Target, a Pseudomonas DUF3630 family protein: MAIEKMHSGHSCLSLSAEVDWEGFPRYAEIILGLLGGTVTSKSDAVDVRVWDVQIKGEAFFLAYEDFPSMVGLESKSAKGDALIEGFLSVLSQSSQS

Starting minibinder, 85 residues: GPSFTKEAAAEIVRIIREHGREPNGGDAYKVYYQFARKRIREKIEGSSPEEVRQQLQELREMPPDLTINVKIQILEELLEELLNQ

Computed backbone of the complex, before any changes:
């Protein structure tokens, strides 16, 4: 897992390279359960899934790319950028359990 | 939307090297296009032009970024191929 700054200027947390199209909904449910988030909208097309999510009052994209295989959580705001540091911490502790 | 992260770029570089090449400045986009086009063609196998148009509409409504724009280009090309059969 890593945090990177996107061309938008916002942070993205790279979560997994081992989830596929069919597994993404369950993976998203697990991640959002750990972070206390909810899905607000789903958009799926051909080889990409972009789900709008809300976590701690801020909006994010939780997205699946088929190639190269990747799931990421991308912030839409400066407040979301700050929250992403805490998400990395929470998810890193859960993966160690 | 989904972004061309440093981690995704590193994976593309790994794929280039696995195929016996060293990357250069334009290789990441070429590898992405080649592999994505092949995989997208497989995913739309047997689709009607109307179904492909629906996929295009969904992509066009996503937050724009480099990979979304390339996917749109790929589907537009594949749609034209279907219409020319």
């Amino acid at each position: 897992m890593a945090i990177e700054k996107m061309h938008s200027g916002h942070s993205c947390l790279s979560l997994s390279a081992e989830v596929d199209w069919e597994g993404f909904p369950r993976y998203a449910e697990i991640i959002l359960g750990l972070l206390g988030g909810t899905v607000t909208s789903k958009s799926d097309a051909v080889d990409v899934r972009v789900w709008d999510v809300q976590i701690k009052g801020e909006a994010f994209f939780l997205a699946y790319e088929d190639f190269p295989s990747m799931v990421g959580l991308e912030s839409k705001s400066a407040k979301g950028d700050a929250l992403i540091e805490g998400f990395l911490s929470v998810l890193s502790q859960s993966s160690q359990s | 939307g989904p972004s061309f992260t440093k981690e995704a770029a590193a994976e593309i570089v790994r794929i280039i090297r696995e195929h016996g090449r060293e990357p250069n400045g334009g290789d990441a986009y070429k590898v992405y296009y080649q592999f994505a086009r092949k995989r997208i063609r497989e995913k739309i196998e047997g689709s009607s032009p109307e179904e492909v148009r629906q996929q295009l509409q969904e992509l066009r409504e996503m937050p724009p970024d480099l990979t979304i724009n390339v996917k749109i280009q790929i589907l537009e090309e594949l749609l034209e191929e279907l219409l020319n059969q």

The site combined target strands with two loop patches, Val46–Asp47 and Asp66–Pro68, mixing hydrophobic and acidic side chains. The binder met it with four helices and adjoining loops. All structures and binding outcomes here were computed, not measured.

The first variant combined p.Glu7Leu, p.Arg39Glu, p.Glu58Tyr and p.Pro63Ala. In the binder, Glu7 had hydrogen-bonded to target Ser14, Arg39 had paired with target Asp66, Glu58 had hydrogen-bonded to target Ser43, and Pro63 had rested on target Phe61. The result was a large predicted loss, with no reliable placement of the binder. Putting an acid beside target Asp66 may have contributed.

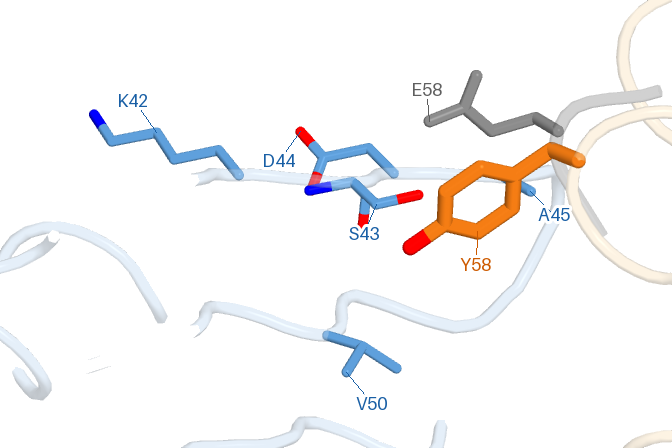
Binder p.Glu58Tyr overlaid on the earlier pose near target Ser43 and Ala45, with the old side chain gray, the new orange and target residues blue. Here and below, any dashes link polar atoms that lie close in one sampled model; some don't hold up in repeat predictions, and the text doesn't count them.

The starting sequence next received p.Glu18Gln in helix 1 and p.Leu66Ala in helix 4, where neither residue had held a steady target contact. This variant ranked higher and became the working design. Gln18 hydrogen-bonded to target Glu4 and, backbone to backbone, to target His7, while binder Arg17 gained a salt bridge to target Glu74. Ala66 made no steady contact. Removing a negative charge near Glu4 plausibly helped, though neither mutation was tested alone.

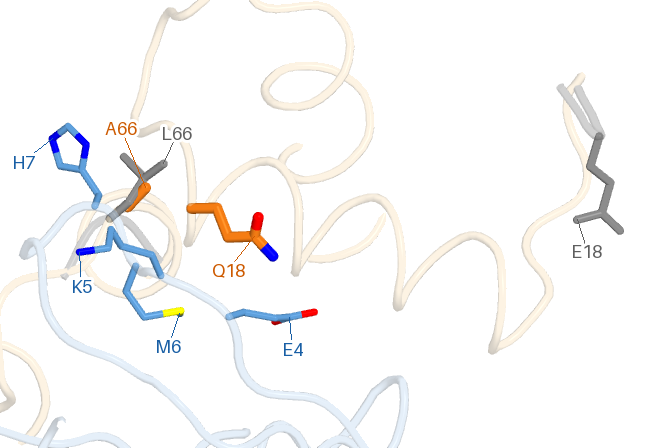
Binder p.Glu18Gln and p.Leu66Ala, with the old binder overlaid on the new pose, and target Glu4 to His7.

The mutations p.Val13Ala and p.Met62Phe altered two hydrophobic contacts: Val13 with target Pro68 and Met70, and Met62 with target Ser43, Asp44, Val48 and Val50. The pair scored far below the working design. Both replacements kept those partners, but binder Arg17 lost its bonds to target His7 and Glu74, suggesting that the changed sizes shifted helix 1.

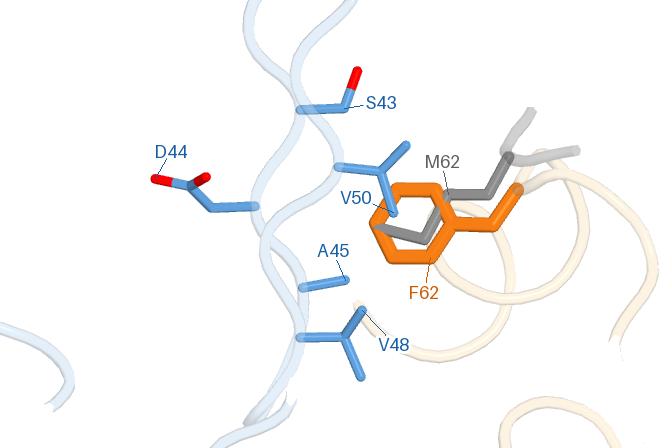
Binder p.Met62Phe beside target Ser43, Asp44, Val48 and Val50.

Next came p.Leu59Tyr and p.Lys71Pro. Leu59 had lain against target Ala45, and Lys71 had formed salt bridges to target Asp47 and Glu65. The variant was expected to reduce affinity sharply. Although Tyr59 added hydrogen bonds to target Val46 and Asp47, Pro71 lost both bridges and, lacking a backbone amide hydrogen, may have distorted helix 4.

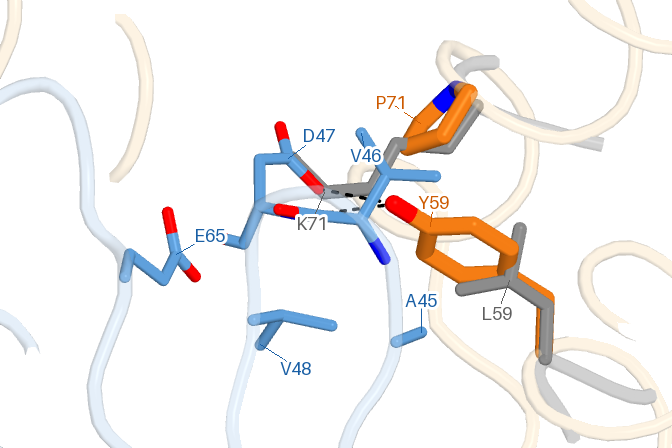
Binder p.Leu59Tyr and p.Lys71Pro near target Val46, Asp47 and Glu65.

With p.Arg17Tyr and p.Thr67Lys, the binder exchanged an arginine paired with target Glu74 and a threonine that grazed target Glu65. It ranked much lower. Tyr17 kept contact with target Met6 and His7 but lost the salt bridge, and a new one from Lys67 to target Glu65 apparently did not compensate.

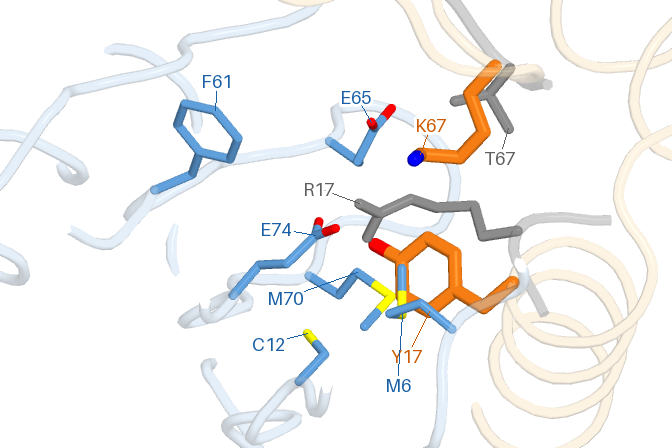
Binder p.Arg17Tyr and p.Thr67Lys with target Met6, Glu65 and Glu74.

Another variant carried p.Arg14Ile, p.Arg39Glu, p.Gln55Asn and p.Glu58Gln. The arginines had paired with target Glu4 and Asp66, respectively, while Gln55 had hydrogen-bonded to the target Val46 backbone and Glu58 to target Ser43. A large predicted loss followed. Asn55 kept its bond, but the other three disappeared. Removing two positive charges and adding a negative one probably suited this acidic surface poorly.

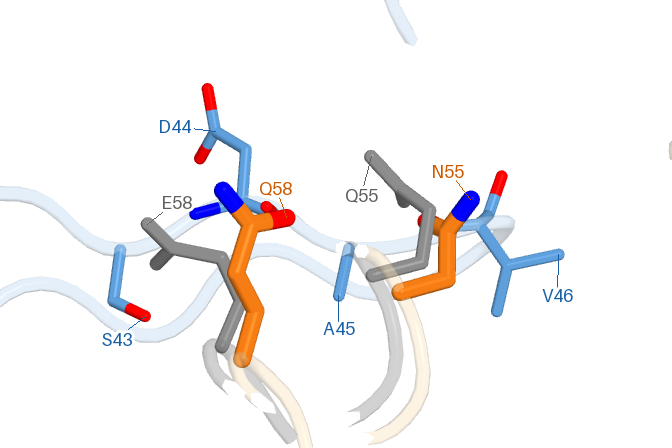
Binder p.Gln55Asn and p.Glu58Gln along target Ser43 to Val46.

Ile40 of helix 2 had leaned on target Val46 and Asp47, and loop residue Pro63 on target Val50 and Phe61. Changing them through p.Ile40Phe and p.Pro63Ser gave a variant that scored far below the working design and could not be placed with confidence. Crowding by the aromatic ring or a looser binder loop could have been responsible.

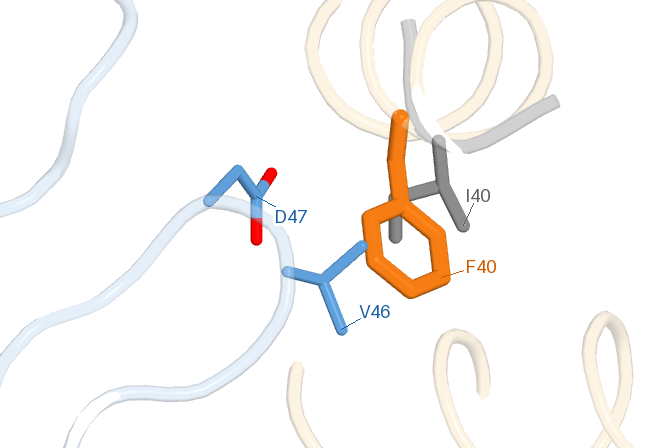
Binder p.Ile40Phe overlaid on the earlier pose beside target Val46 and Asp47.

The pair p.Gln18Phe and p.Ile40Val replaced the glutamine bonded to target Glu4 and His7 and shortened the side chain against target Val46 and Asp47. It ranked lower. Phe18 touched target Lys5 instead, losing both hydrogen bonds, and Val40 reached only target Val46. The ring may have displaced the backbone from its pairing with His7.

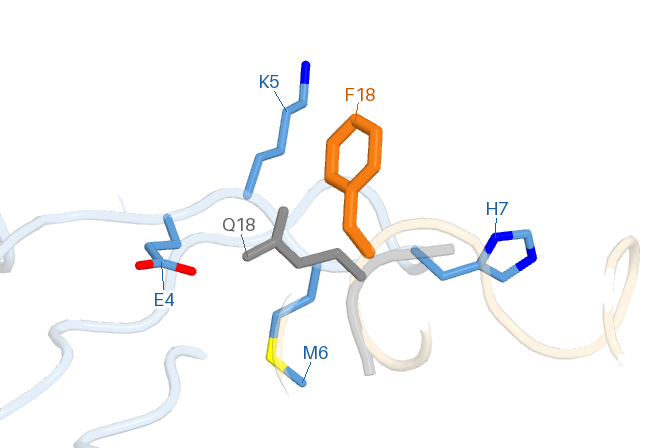
Binder p.Gln18Phe beside target Glu4 to His7.

Then p.Arg14Tyr, p.Gly20Ala, p.Arg39Val and p.Pro63Glu were combined. The arginines had bridged to target Glu4 and Asp66, Gly20 had brushed target His7, and Pro63 had covered target Val50 and Phe61. The variant was expected to reduce affinity greatly, and its pose was uncertain. As before, the charge had shifted negative against an acidic site, a plausible cause.

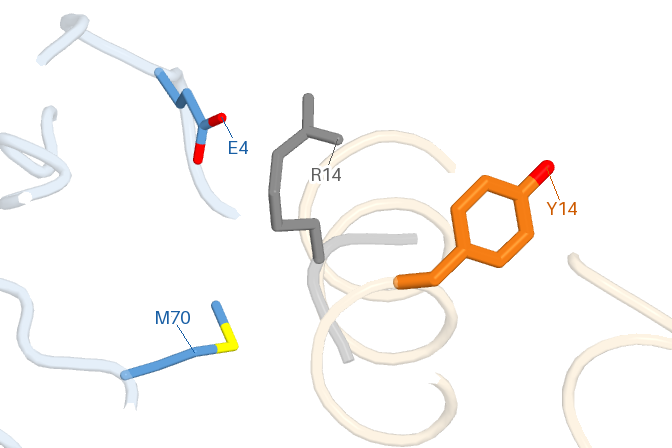
Binder p.Arg14Tyr overlaid on the earlier pose near target Glu4 and Met70.

Phenylalanines entered through p.His19Phe and p.Leu75Phe, where His19 had skimmed target His7 and Leu75 had contacted target Val46. This brought a large predicted loss. The rings found no new partners, while binder Gln18 lost its bond to target His7 and binder Ile40 its contact with target Val46, perhaps because the added bulk moved neighboring residues.

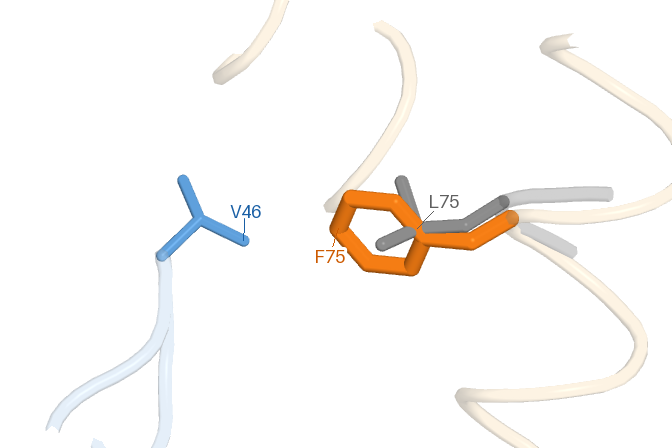
Binder p.Leu75Phe beside target Val46.

The following variant joined p.Lys43Arg, p.Ile44Val, p.Pro63Leu and p.Leu75Val. Lys43 had paired with target Asp66, Pro63 had met target Val50 and Phe61, and Leu75 and, faintly, Ile44 had touched target Val46. It ranked far lower. Arg43 preserved the salt bridge, but Leu63 lost target Val50 and Val75 hardly reached target Val46, so thinner hydrophobic packing was a likely cause.

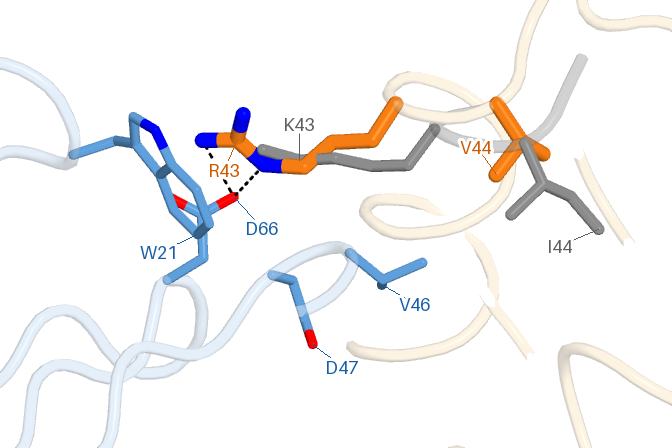
Binder p.Lys43Arg and p.Ile44Val with target Trp21, Val46, Asp47 and Asp66.

In helix 3, p.Gln55Leu and p.Glu58Arg replaced the residues hydrogen-bonded to the target Val46 backbone and target Ser43. The variant scored far below the working design. Arg58 bonded to the target Asp44 backbone instead. Leu55 lay against target Ala45 and Val46, but its nonpolar side chain could not hydrogen-bond, which may have left the target backbone unsatisfied.

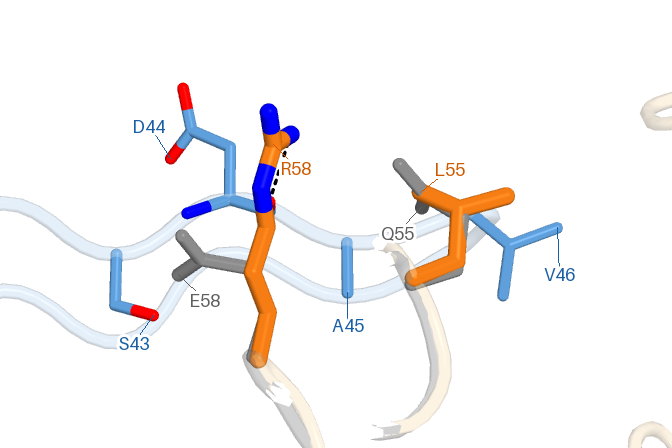
Binder p.Glu58Arg and p.Gln55Leu along target Ser43 to Val46.

The mutations p.His19Glu and p.Pro63Ser changed a marginal contact with target His7 and the proline on target Val50 and Phe61. The predicted loss was large. Glu19 gained a backbone hydrogen bond to target His7, but Ser63 retained only target Phe61. Proline's rigid, nonpolar ring may have been missed, although the added acid could also have hurt.

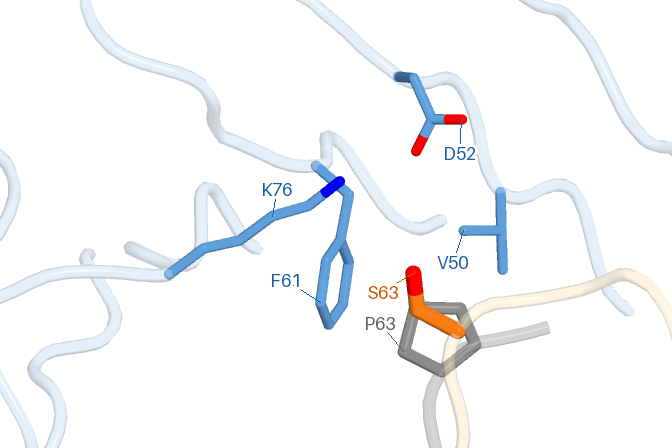
Binder p.Pro63Ser near target Val50 and Phe61.

Next were p.Phe4Ile, p.Ile15Tyr, p.Arg17Lys and p.Ile40Leu. Phe4 had only grazed target Phe67, Ile15 had no steady contact, Arg17 had paired with target Glu74, and Ile40 had touched target Val46 and Asp47. This variant was expected to enhance affinity and became the working design. Ile4 settled against target Phe67, Lys17 bridged to target Glu65 while keeping the backbone bond to His7, and Leu40 held target Val46. Tyr15 had no steady partner. Closer hydrophobic fit with the charge preserved may explain the gain, but no single mutation could be credited.

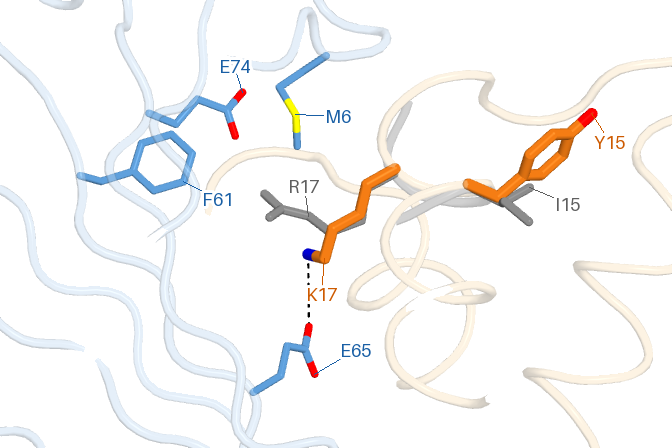
Binder p.Arg17Lys and p.Ile15Tyr with target Met6, Glu65 and Glu74.

On this background, p.Leu40His and p.Gln55Leu altered two neighbors of target Val46, one touching it and the other also bonding to its backbone. The variant ranked lower. His40 made only glancing contact and Leu55 again lacked the hydrogen bond, suggesting that Val46 was best served by both a nonpolar partner and a polar one.

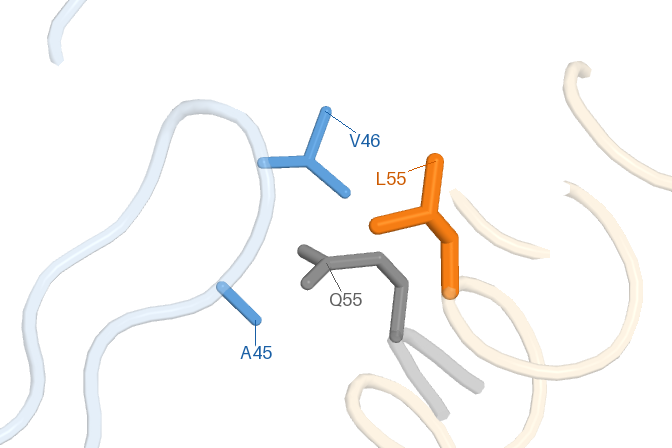
Binder p.Gln55Leu beside target Ala45 and Val46.

In helix 1, p.Ala10Glu and p.Gln18Met changed the alanine against target Pro68 and Met70 and the glutamine bonded to target Glu4 and His7. The ranking was essentially unchanged, and the working design stayed. Glu10 kept both partners. Met18 still touched Glu4 and kept the backbone bond to His7, so the side-chain hydrogen bond appeared dispensable.

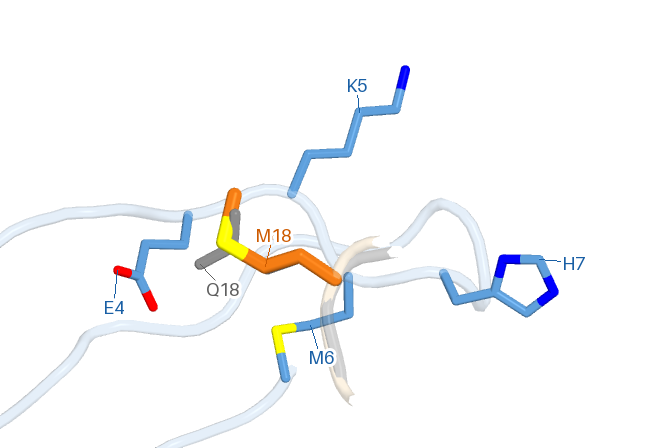
Binder p.Gln18Met beside target Glu4 to His7.

Another combination was p.Ala9Lys, p.Arg39Lys, p.Leu40Asn and p.Glu58Leu. Ala9 had sat against target Phe67 and Pro68, Arg39 had bridged to target Asp47 and Asp66, Leu40 had met target Val46, and Glu58 had bonded to target Ser43. It scored far below the working design and yielded no dependable pose. Polar side chains at the hydrophobic contacts of positions 9 and 40 were plausible causes.

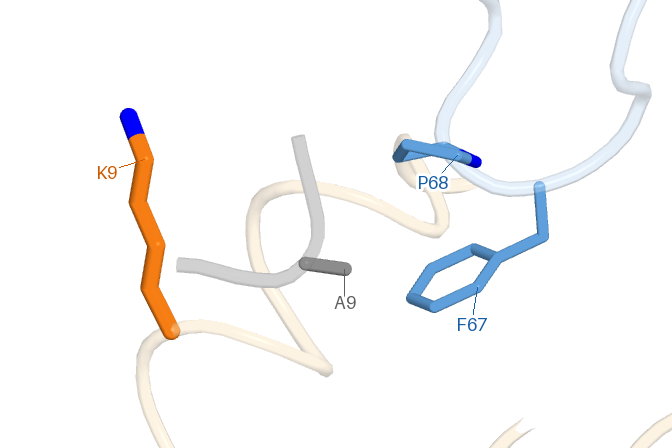
Binder p.Ala9Lys overlaid on the earlier pose near target Phe67 and Pro68.

The working design also received p.Lys6Leu, p.Arg39Ile, p.Gln55Asn and p.Glu58Thr. Lys6 had lain on target Phe67 and Pro68, Arg39 had bridged to target Asp47 and Asp66, and Gln55 and Glu58 had bonded to target Val46 and Ser43. The variant ranked about level and was not carried forward. Leu6 and Ile39 both contacted target Phe67, and Asn55 kept its hydrogen bond. The Arg39 bridges and the Ser43 bond vanished, so neither seemed essential in this combination.

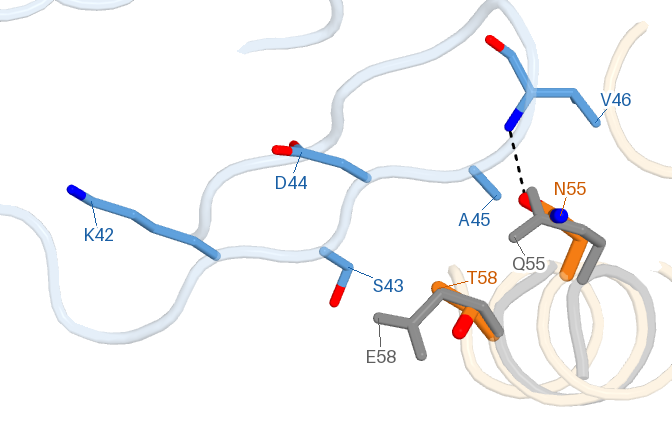
Binder p.Glu58Thr and p.Gln55Asn along target Lys42 to Val46.

The best design overall carried p.Phe4Ile, p.Ile15Tyr, p.Arg17Lys, p.Glu18Gln, p.Ile40Leu and p.Leu66Ala. It ranked far above the start, with a confidently predicted interface.

Final sequence: GPSITKEAAAEIVRYIKQHGREPNGGDAYKVYYQFARKRLREKIEGSSPEEVRQQLQELREMPPDATINVKIQILEELLEELLNQ

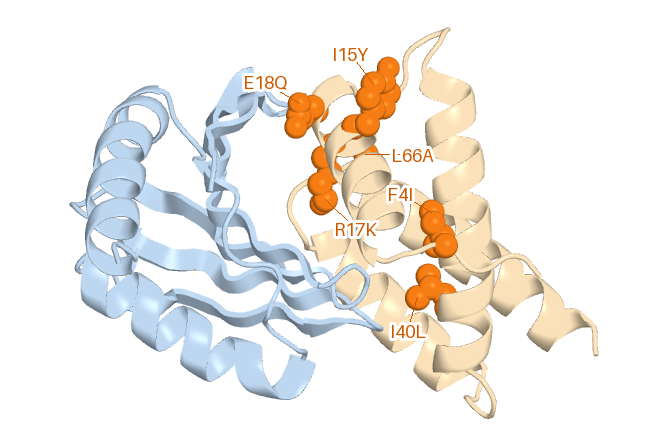
The final complex, with the target pale blue, the binder pale orange and side chains differing from the start as orange spheres.

Because mutations were always grouped, preferences at single positions remained inferences. The predictions favored nonpolar binder residues Ile4, Ala9, Val13 and Phe35 over target Phe67, Pro68 and Met70, aliphatic Leu40, Leu59 and Leu75 around target Val46, and Met62 and Pro63 over target Val50. They favored positive charges at binder positions 14, 17 and 71 facing target Glu4, Glu65 and Asp47, an amide at 55 for the target Val46 backbone, and a neutral, flexible residue at 18 that kept the backbone pairing with target His7. They disfavored combinations containing an acid at binder position 39, aromatic or polar residues at 40, leucine at 55, proline at 71 or any tested replacement of Pro63.